# A minibinder against a PaaI family thioesterase

The target was a PaaI family thioesterase.

Target sequence: MREAVEQFAKANAFAELCGIEVLEARPEYAKVRLMVEDRHRNPFGTVSAGALFMLAETAFGMALNAEMEPGGQGVAVNVTISFLRPGMEGALTATANKVASGGPLASYEVKVRNEDGEVVAHVQAMGYRKRPDA

Starting binder sequence: DDEVETARVTYTDISLDFLEELLDEYIDSVEEGADNDDDLAIILRQLFKALAAFFDSEDYEEAVALFNRVLNAAEEAGIDVSEFRDALEEYMNS

Folding the sequences together gives this model.
């Protein structure tokens, strides 16, 4: 993981507060993990939608920003999340993969999986790769 | 237990002006033939979702004009855009 990507990850204080661990981040791909604790749960005992979204968004942001030159900024244009299964316990892992490019635009898919490999949440996200000085 | 629910979350509130700027850049890329047809189709579907946020606003006509500019460029590049023109017409008639 490049030094600039590591500094970007450290600057994401909300991901840090959530306990999200960046396992891998490179252009077009990222993998992040959350170990479920009670603080991630909604009043019904399942992992909150916000925690699932934050996990997926962290993966997307890491992969998109890993494409950027120093000083460039990956900006989210549109993000759609579908909640397919309750998050319950153990490790939740989000993997972001780029699935299309068009000029400054990049399309990503993020899948959040539990330890059994089941998809808990699915995300389609489009980012804008904004160059410095633009 | 709860029904599956789709939520949209934006990290940056993109104004129509910003969207126009990025679309000018995208149209140039399409006109230069830099991307493959499968990627263009994926990007067009997501652009439609982004612009649809403005279709129920006072910026409706500008948003429609912007999307038509993108569709015209894609069509000249050989992409079948009929799905998107139909979807846009449906919104305009609803």
């Amino acid at each position: 993981m490049r030094e600039a990507v590591e500094q970007f990850a450290k600057a994401n204080a909300f991901a840090e507060l959530c306990g999200i661990e960046v396992l891998e981040a490179r252009p077009e791909y990222a993998k992040v993990r959350l170990m479920v604790e009670d603080r991630h749960r909604n009043p019904f005992g399942t992992v909150s939608a916000g925690a699932l979204f934050m996990l997926a968004e962290t993966a997307f942001g890491m992969a998109l920003n890993a494409e950027m030159e120093p000083g460039g900024q990956g900006v989210a244009v549109n993000v759609t999340i579908s909640f397919l299964r309750p998050g319950m316990e153990g490790a939740l892992t989000a993997t972001a993969n780029k699935v299309a490019s068009g000029g400054p635009l990049a399309s990503y898919e993020v899948k959040v999986r539990n330890e059994d490999g089941e998809v808990v949440a699915h995300v389609q996200a489009m980012g804008y790769r904004k160059r410095p000085d633009a | 237990d709860d029904e599956v629910e789709t939520a949209r979350v934006t990290y940056t509130d993109i104004s129509l002006d910003f969207l126009e700027e990025l679309l000018d850049e995208y149209i140039d890329s399409v006109e230069e033939g830099a991307d493959n047809d499968d990627d263009l189709a994926i990007i067009l579907r997501q652009l439609f979702k982004a612009l649809a946020a403005f279709f129920d606003s006072e910026d409706y006509e500008e948003a429609v004009a912007l999307f038509n500019r993108v569709l015209n460029a894609a069509e000249e590049a050989g992409i079948d855009v009929s799905e998107f023109r139909d979807a846009l017409e449906e919104y305009m008639n609803s």

Every structure and every change in binding described here came from prediction, not from measurement.

## The binder's helices and first strand

The first candidate combined A7F, in the binder's first strand, with L22F, in its first helix, and predicted binding was essentially unchanged. F7 rested against target F83, while F22 kept the leucine's contacts with target L105 and Y128 and also reached V77. Binder E25 and D35 lost their hydrogen bonds to the target, which may have offset the added contact. The starting sequence remained the working design.

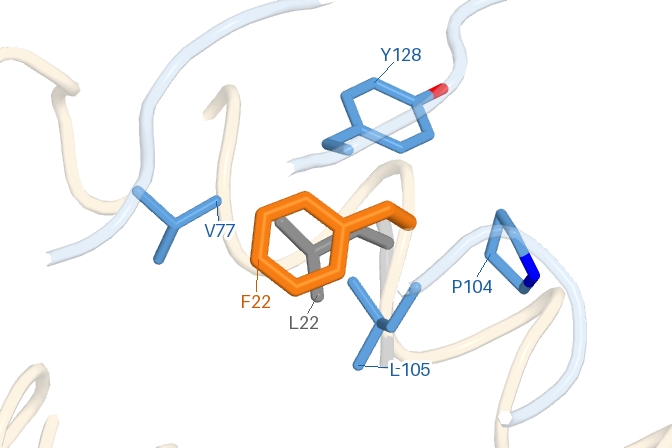
L22F is shown beside target V77, P104, L105 and Y128, with the old side chain gray, the new one orange and the target residues blue. Each close-up shows one of several predicted models, with close polar atoms joined by dashes; the text follows the consensus of the predictions, so the two can differ.

Pairing the loop mutation D35F with I43V, in the second helix, brought a large predicted loss. D35 had hydrogen-bonded to the backbone of target G103, and I43 had nestled among target A100, S101, L105 and M126. The mutant could not be placed reliably, and each mutation's share of the loss was unknown.

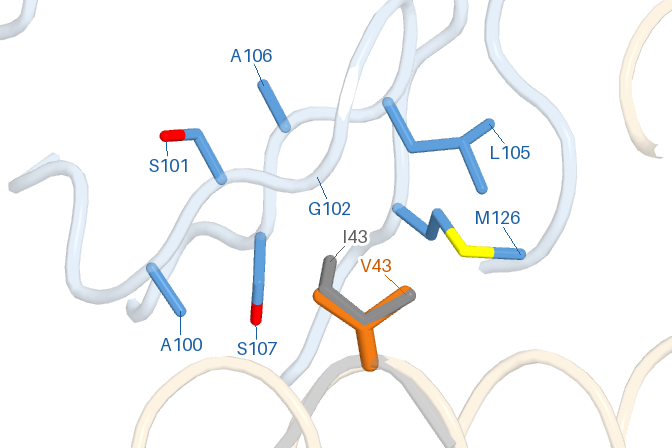
I43V is shown among target residues including A100, S101, L105 and M126.

A7R with the second-helix mutation L47G was computed to be unfavorable. R7 met target F83 and formed a backbone hydrogen bond with it, but G47 gave up nearly all of the leucine's contact with target L105 and M126. Glycine removes nonpolar surface and tends to loosen a helix, making it the likelier cause, although it was not tested alone.

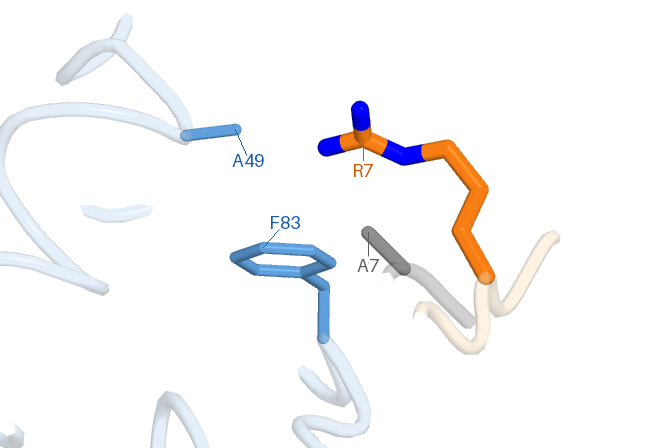
A7R is shown near target A49 and F83, with the old binder laid onto the new pose.

The modelled interaction also got weaker when the loop mutation I14F accompanied I43V. F14 touched target V77, as the isoleucine had. The shorter V43 no longer reached target M126, and binder E25 lost its hydrogen bond to target Y128. Reach may therefore have mattered at position 43, though I14F could have contributed.

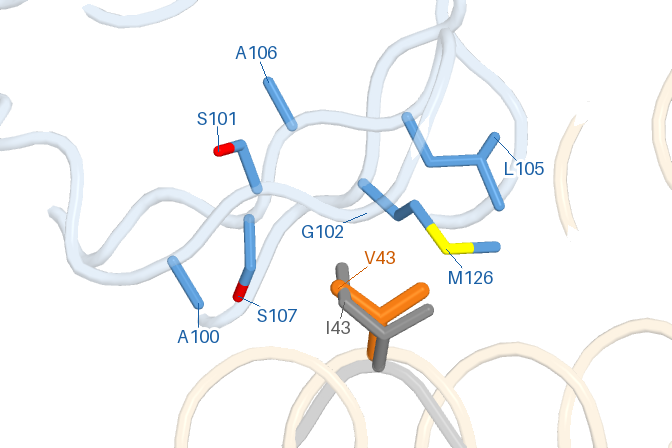
I43V appears with nearby target residues, including A100, L105, S107 and M126.

R8H, in the first strand, together with L47F gave a predicted loss. R8 had only grazed target T80, whereas L47 had lain against target L105 and M126. An aromatic ring may have fitted the leucine's space poorly, but no dependable structure of the complex emerged to support that idea.

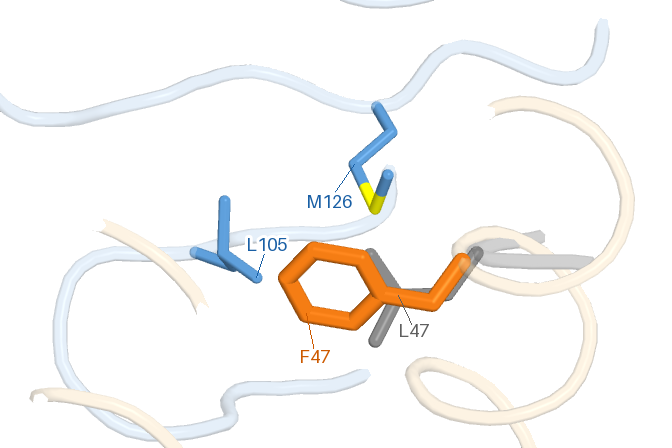
L47F is drawn beside target L105 and M126.

The adjacent strand mutations T6R and A7G were computed to be neutral. Position 6, previously without a stable contact, gained a backbone hydrogen bond to target F83, and G7 stayed as marginal to target I81 and F83 as the alanine had been. Neither mutation was kept.

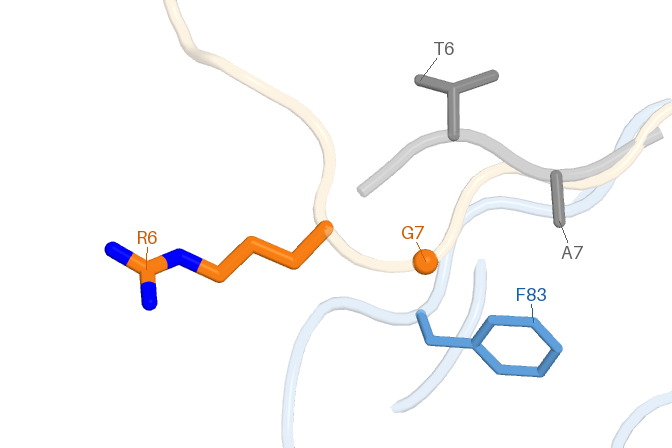
T6R and A7G are shown near target F83, with the old binder superimposed on the new pose.

## The target's A100–S107 hairpin and the strand around F83

D35L combined with I43M weakened the modelled interaction. L35 still touched target G102 but lacked the aspartate's hydrogen bond to G103. M43 exchanged target S101 for A106 and S107, and binder D13 gained a backbone hydrogen bond to target V77. The cost of ordering a flexible methionine, or of placing leucine beside polar backbone, may have outweighed these additions.

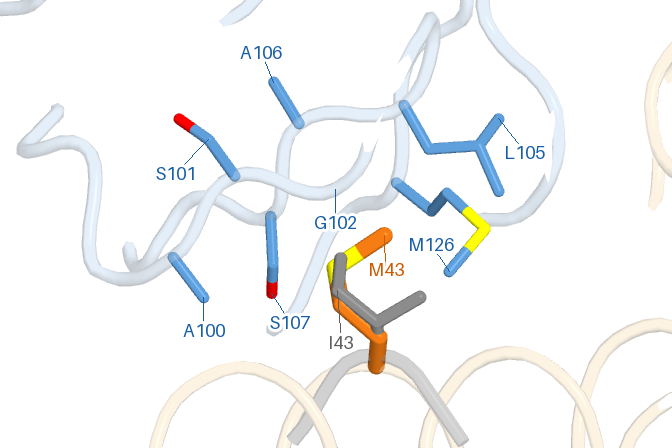
I43M is shown with target residues including A100, L105, A106, S107 and M126.

E5L, in the loop before the first strand, and D35N together made little difference to predicted binding. L5 gained side-chain contact and a backbone hydrogen bond with target F83. N35 merely brushed target S101 to G103 without the aspartate's hydrogen bond, and binder I43 lost touch with target S101. The bond from position 35 thus seemed dispensable, at least alongside E5L.

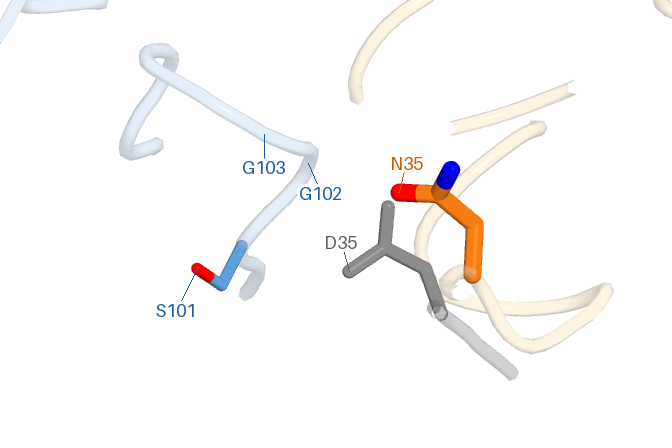
D35N is drawn next to target S101, G102 and G103.

On its own, the strand mutation Y11D was computed to be unfavorable. The tyrosine had made only glancing contact with target V79, and the aspartate found no steady partner. The binder shifted, bringing its I43 against target A106 and S107. These contacts did not explain the loss, though a charge may have suited this nonpolar neighborhood poorly.

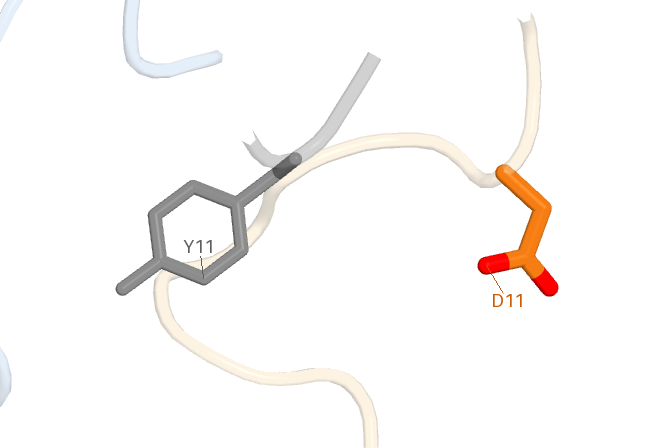
Y11D is shown with the old binder laid onto the new pose and no target residue close enough to draw.

L22F with the second-helix mutation D39W made the modelled interaction much weaker. D39 had sat against target A100 and hydrogen-bonded to the backbone of S101, and the mutant had no trustworthy placement. Since L22F had appeared earlier in a neutral candidate, suspicion fell mainly on the tryptophan.

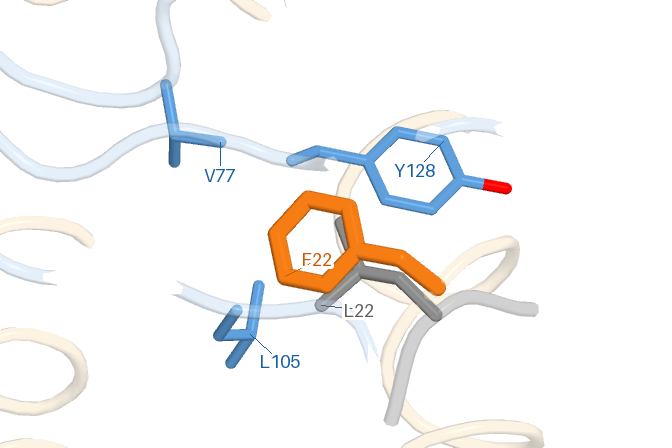
L22F appears beside target V77, L105 and Y128.

Predicted binding held level with A7M and the first-helix mutation S29A. M7 leaned on target F83, and binder I43 added contacts with target A106 and S107. A29 lacked the hydroxyl that had bonded to the backbone of target G103, so small gains and losses may have cancelled.

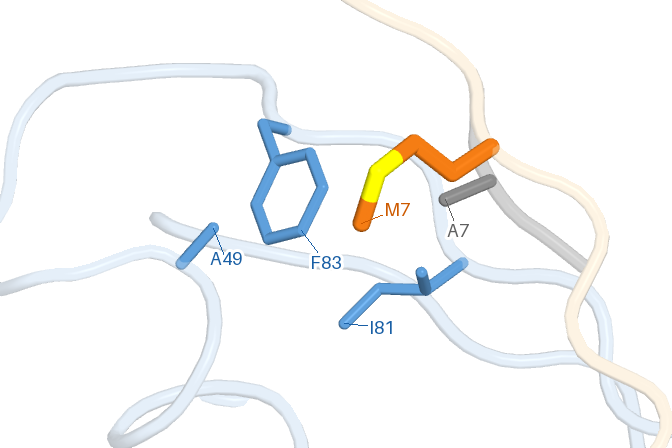
A7M is shown near target A49, I81 and F83.

E5D alone produced no appreciable predicted change. The glutamate had only skimmed target S82 and F83, and the shorter aspartate made no lasting contact. With the charge preserved, there was apparently little to lose.

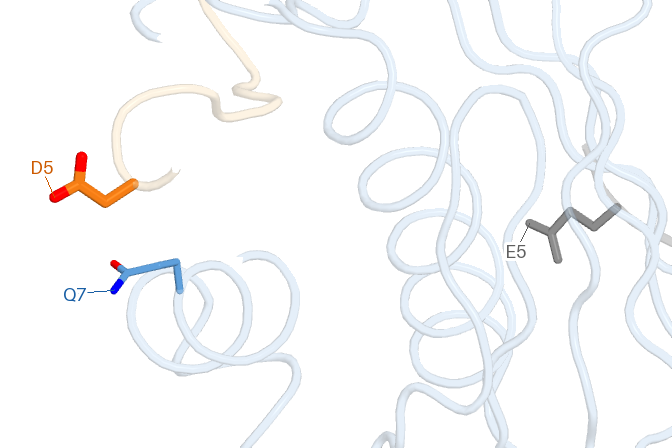
E5D is drawn near target Q7, with the old binder overlaid on the new pose.

The single mutation D39F caused a large predicted loss. The binder could no longer be positioned with confidence, and this time the effect belonged to position 39 alone. A small carboxylate can accept a hydrogen bond from the backbone of target S101, whereas a phenyl ring cannot and may also have crowded target A100.

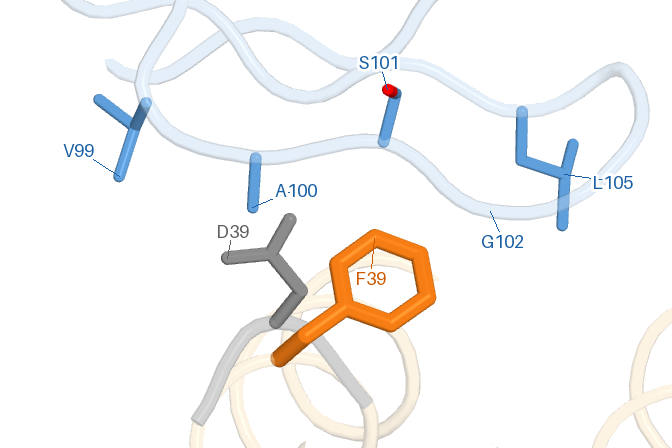
D39F is shown against target V99, A100, S101, G102 and L105.

T6V with D39V was computed to be unfavorable. T6 had no consistent contact to lose, and the geometry of the complex again became uncertain. Valine is small, so the result suggested that position 39 needed the aspartate's polar chemistry as well as modest size. The working design was still the starting sequence.

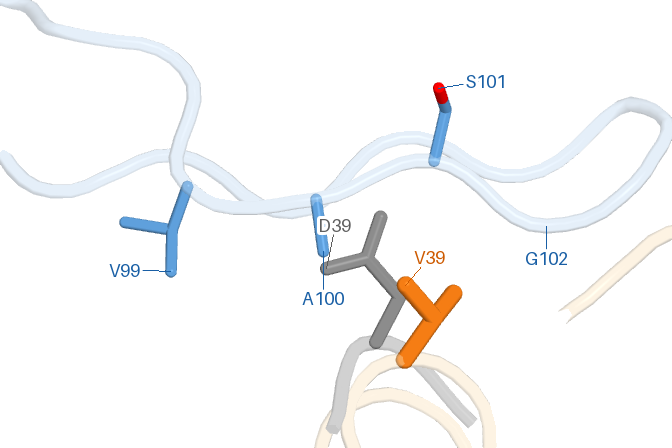
D39V appears with target V99, A100, S101 and G102.

## The target strand around V77 and the neighboring surface

V9I, in the first strand, and Q46N, in the second helix, together gave a predicted gain. Whereas V9 had scarcely reached target V79, I9 met target F60, G61 and A76 in a shifted pose. N46 retained the glutamine's hydrogen bond to target S107 and its contact with M126, and added hydrogen bonds to target Q124 and, through its backbone, N78.

Elsewhere, binder T10 bonded to target Q73 and A76, and binder E21 replaced E25 as the partner of target Y128. Binder L22 and Y26 lost contact with target L105 and G102, respectively. A larger nonpolar strand residue and a shorter amide may both have improved the fit, but their effects were not separated. Both entered the working design.

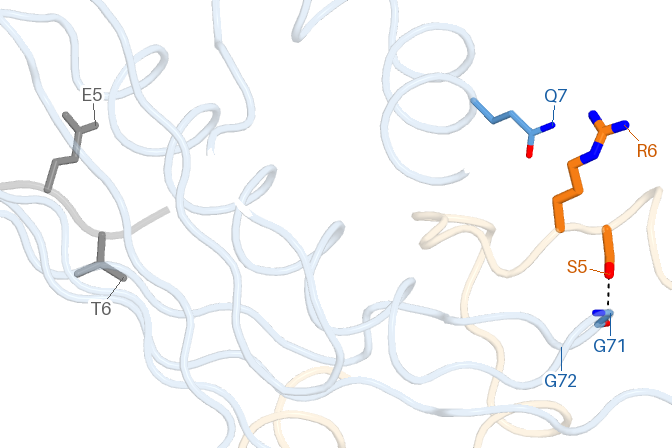
E5S and T6R are shown near target Q7, G71 and G72, with the old binder laid onto the new pose.



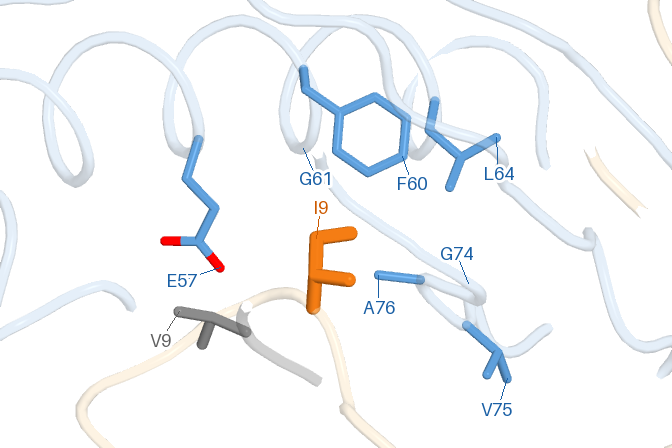
V9I is shown among target residues including F60, G61, V75 and A76, with the old binder laid onto the new pose.

With T12V at the end of the strand and D13F in the following loop, the modelled interaction got stronger than that of the new working design. Position 12 stayed peripheral, moving from target V75 and A76 toward V77 and N78. D13 had lacked a steady partner, but F13 lay against target F53 and A76 through V79 and made a backbone hydrogen bond with V77.

The binder shifted again. Its A7 and I9 paired with the backbone of target F83 and I81, and its R8 met target T80, while I9 left target G61 and T10 gave up its recent hydrogen bonds. The ring plausibly anchored the strand on a nonpolar patch ill suited to aspartate, although valine's preference for strands may also have helped. Both mutations were carried forward.

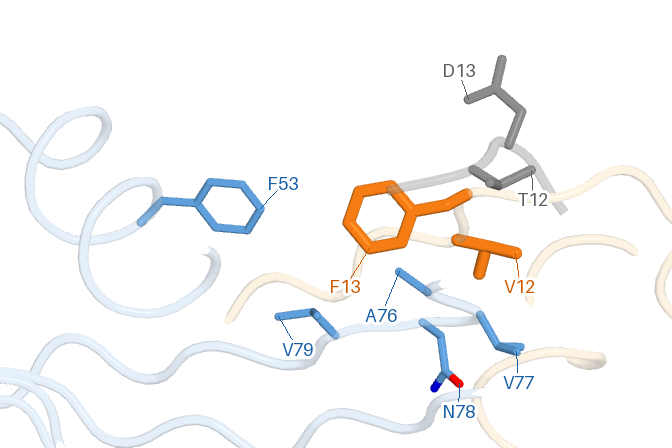
D13F and T12V are drawn with target F53, A76, V77, N78 and V79, with the old binder superimposed on the new pose.

L22I, in the first helix, was computed to be favorable and joined the working design. The isoleucine touched target L105 and Y128, just as the leucine had in the preceding model. Binder I43 lost contact with target S101, and binder N46 lost its hydrogen bond to target Q124. The contacts did not account for the gain, which may have reflected a subtler match in shape.

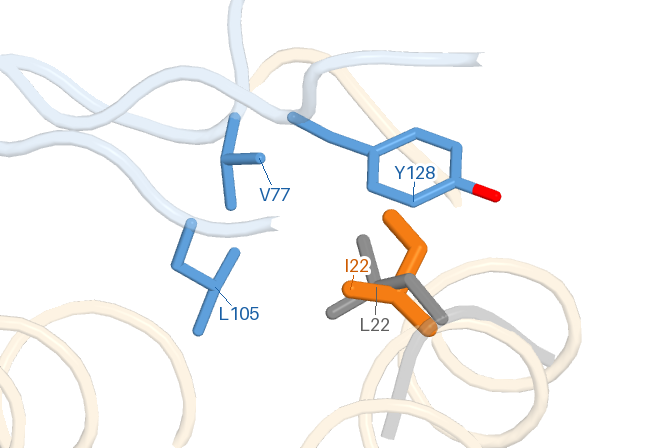
L22I is shown beside target V77, L105 and Y128.

## The interface as a whole

The best design carried V9I, T12V, D13F, L22I and Q46N. It showed a large predicted gain over the start, and its interface was modelled with confidence.

Final binder sequence: DDEVETARITYVFISLDFLEEILDEYIDSVEEGADNDDDLAIILRNLFKALAAFFDSEDYEEAVALFNRVLNAAEEAGIDVSEFRDALEEYMNS

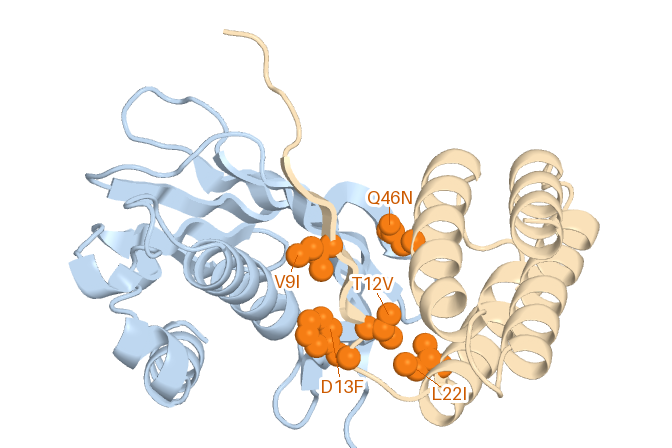
The whole final complex is shown with the target pale blue, the binder pale orange and the side chains that differ from the start as orange spheres.

The predictions favored a binder that ran a strand alongside target V77 to F83, with backbone hydrogen bonds from binder positions 6, 7, 9, 11 and 13. Nonpolar side chains accompanied that pairing: isoleucine at 9 against target F83, and aromatic rings at 11 and 13 against target F53 and V79. Aspartate at 11 was disfavored. Changing side chains at positions 5 to 7 never produced a net predicted gain.

On the helices, the predictions favored branched aliphatic residues over target L105, M126 and Y128, namely isoleucine at 22 and 43 and leucine at 47. Candidates that altered 43 or 47 all lost predicted binding, though each carried another mutation. Short polar side chains suited the adjoining sites, with asparagine at 46 bonding to target S107 and aspartate at 39 to the backbone of target S101. Hydrophobic replacements facing the target's hairpin were best avoided, tentatively at binder position 35 and most clearly at 39.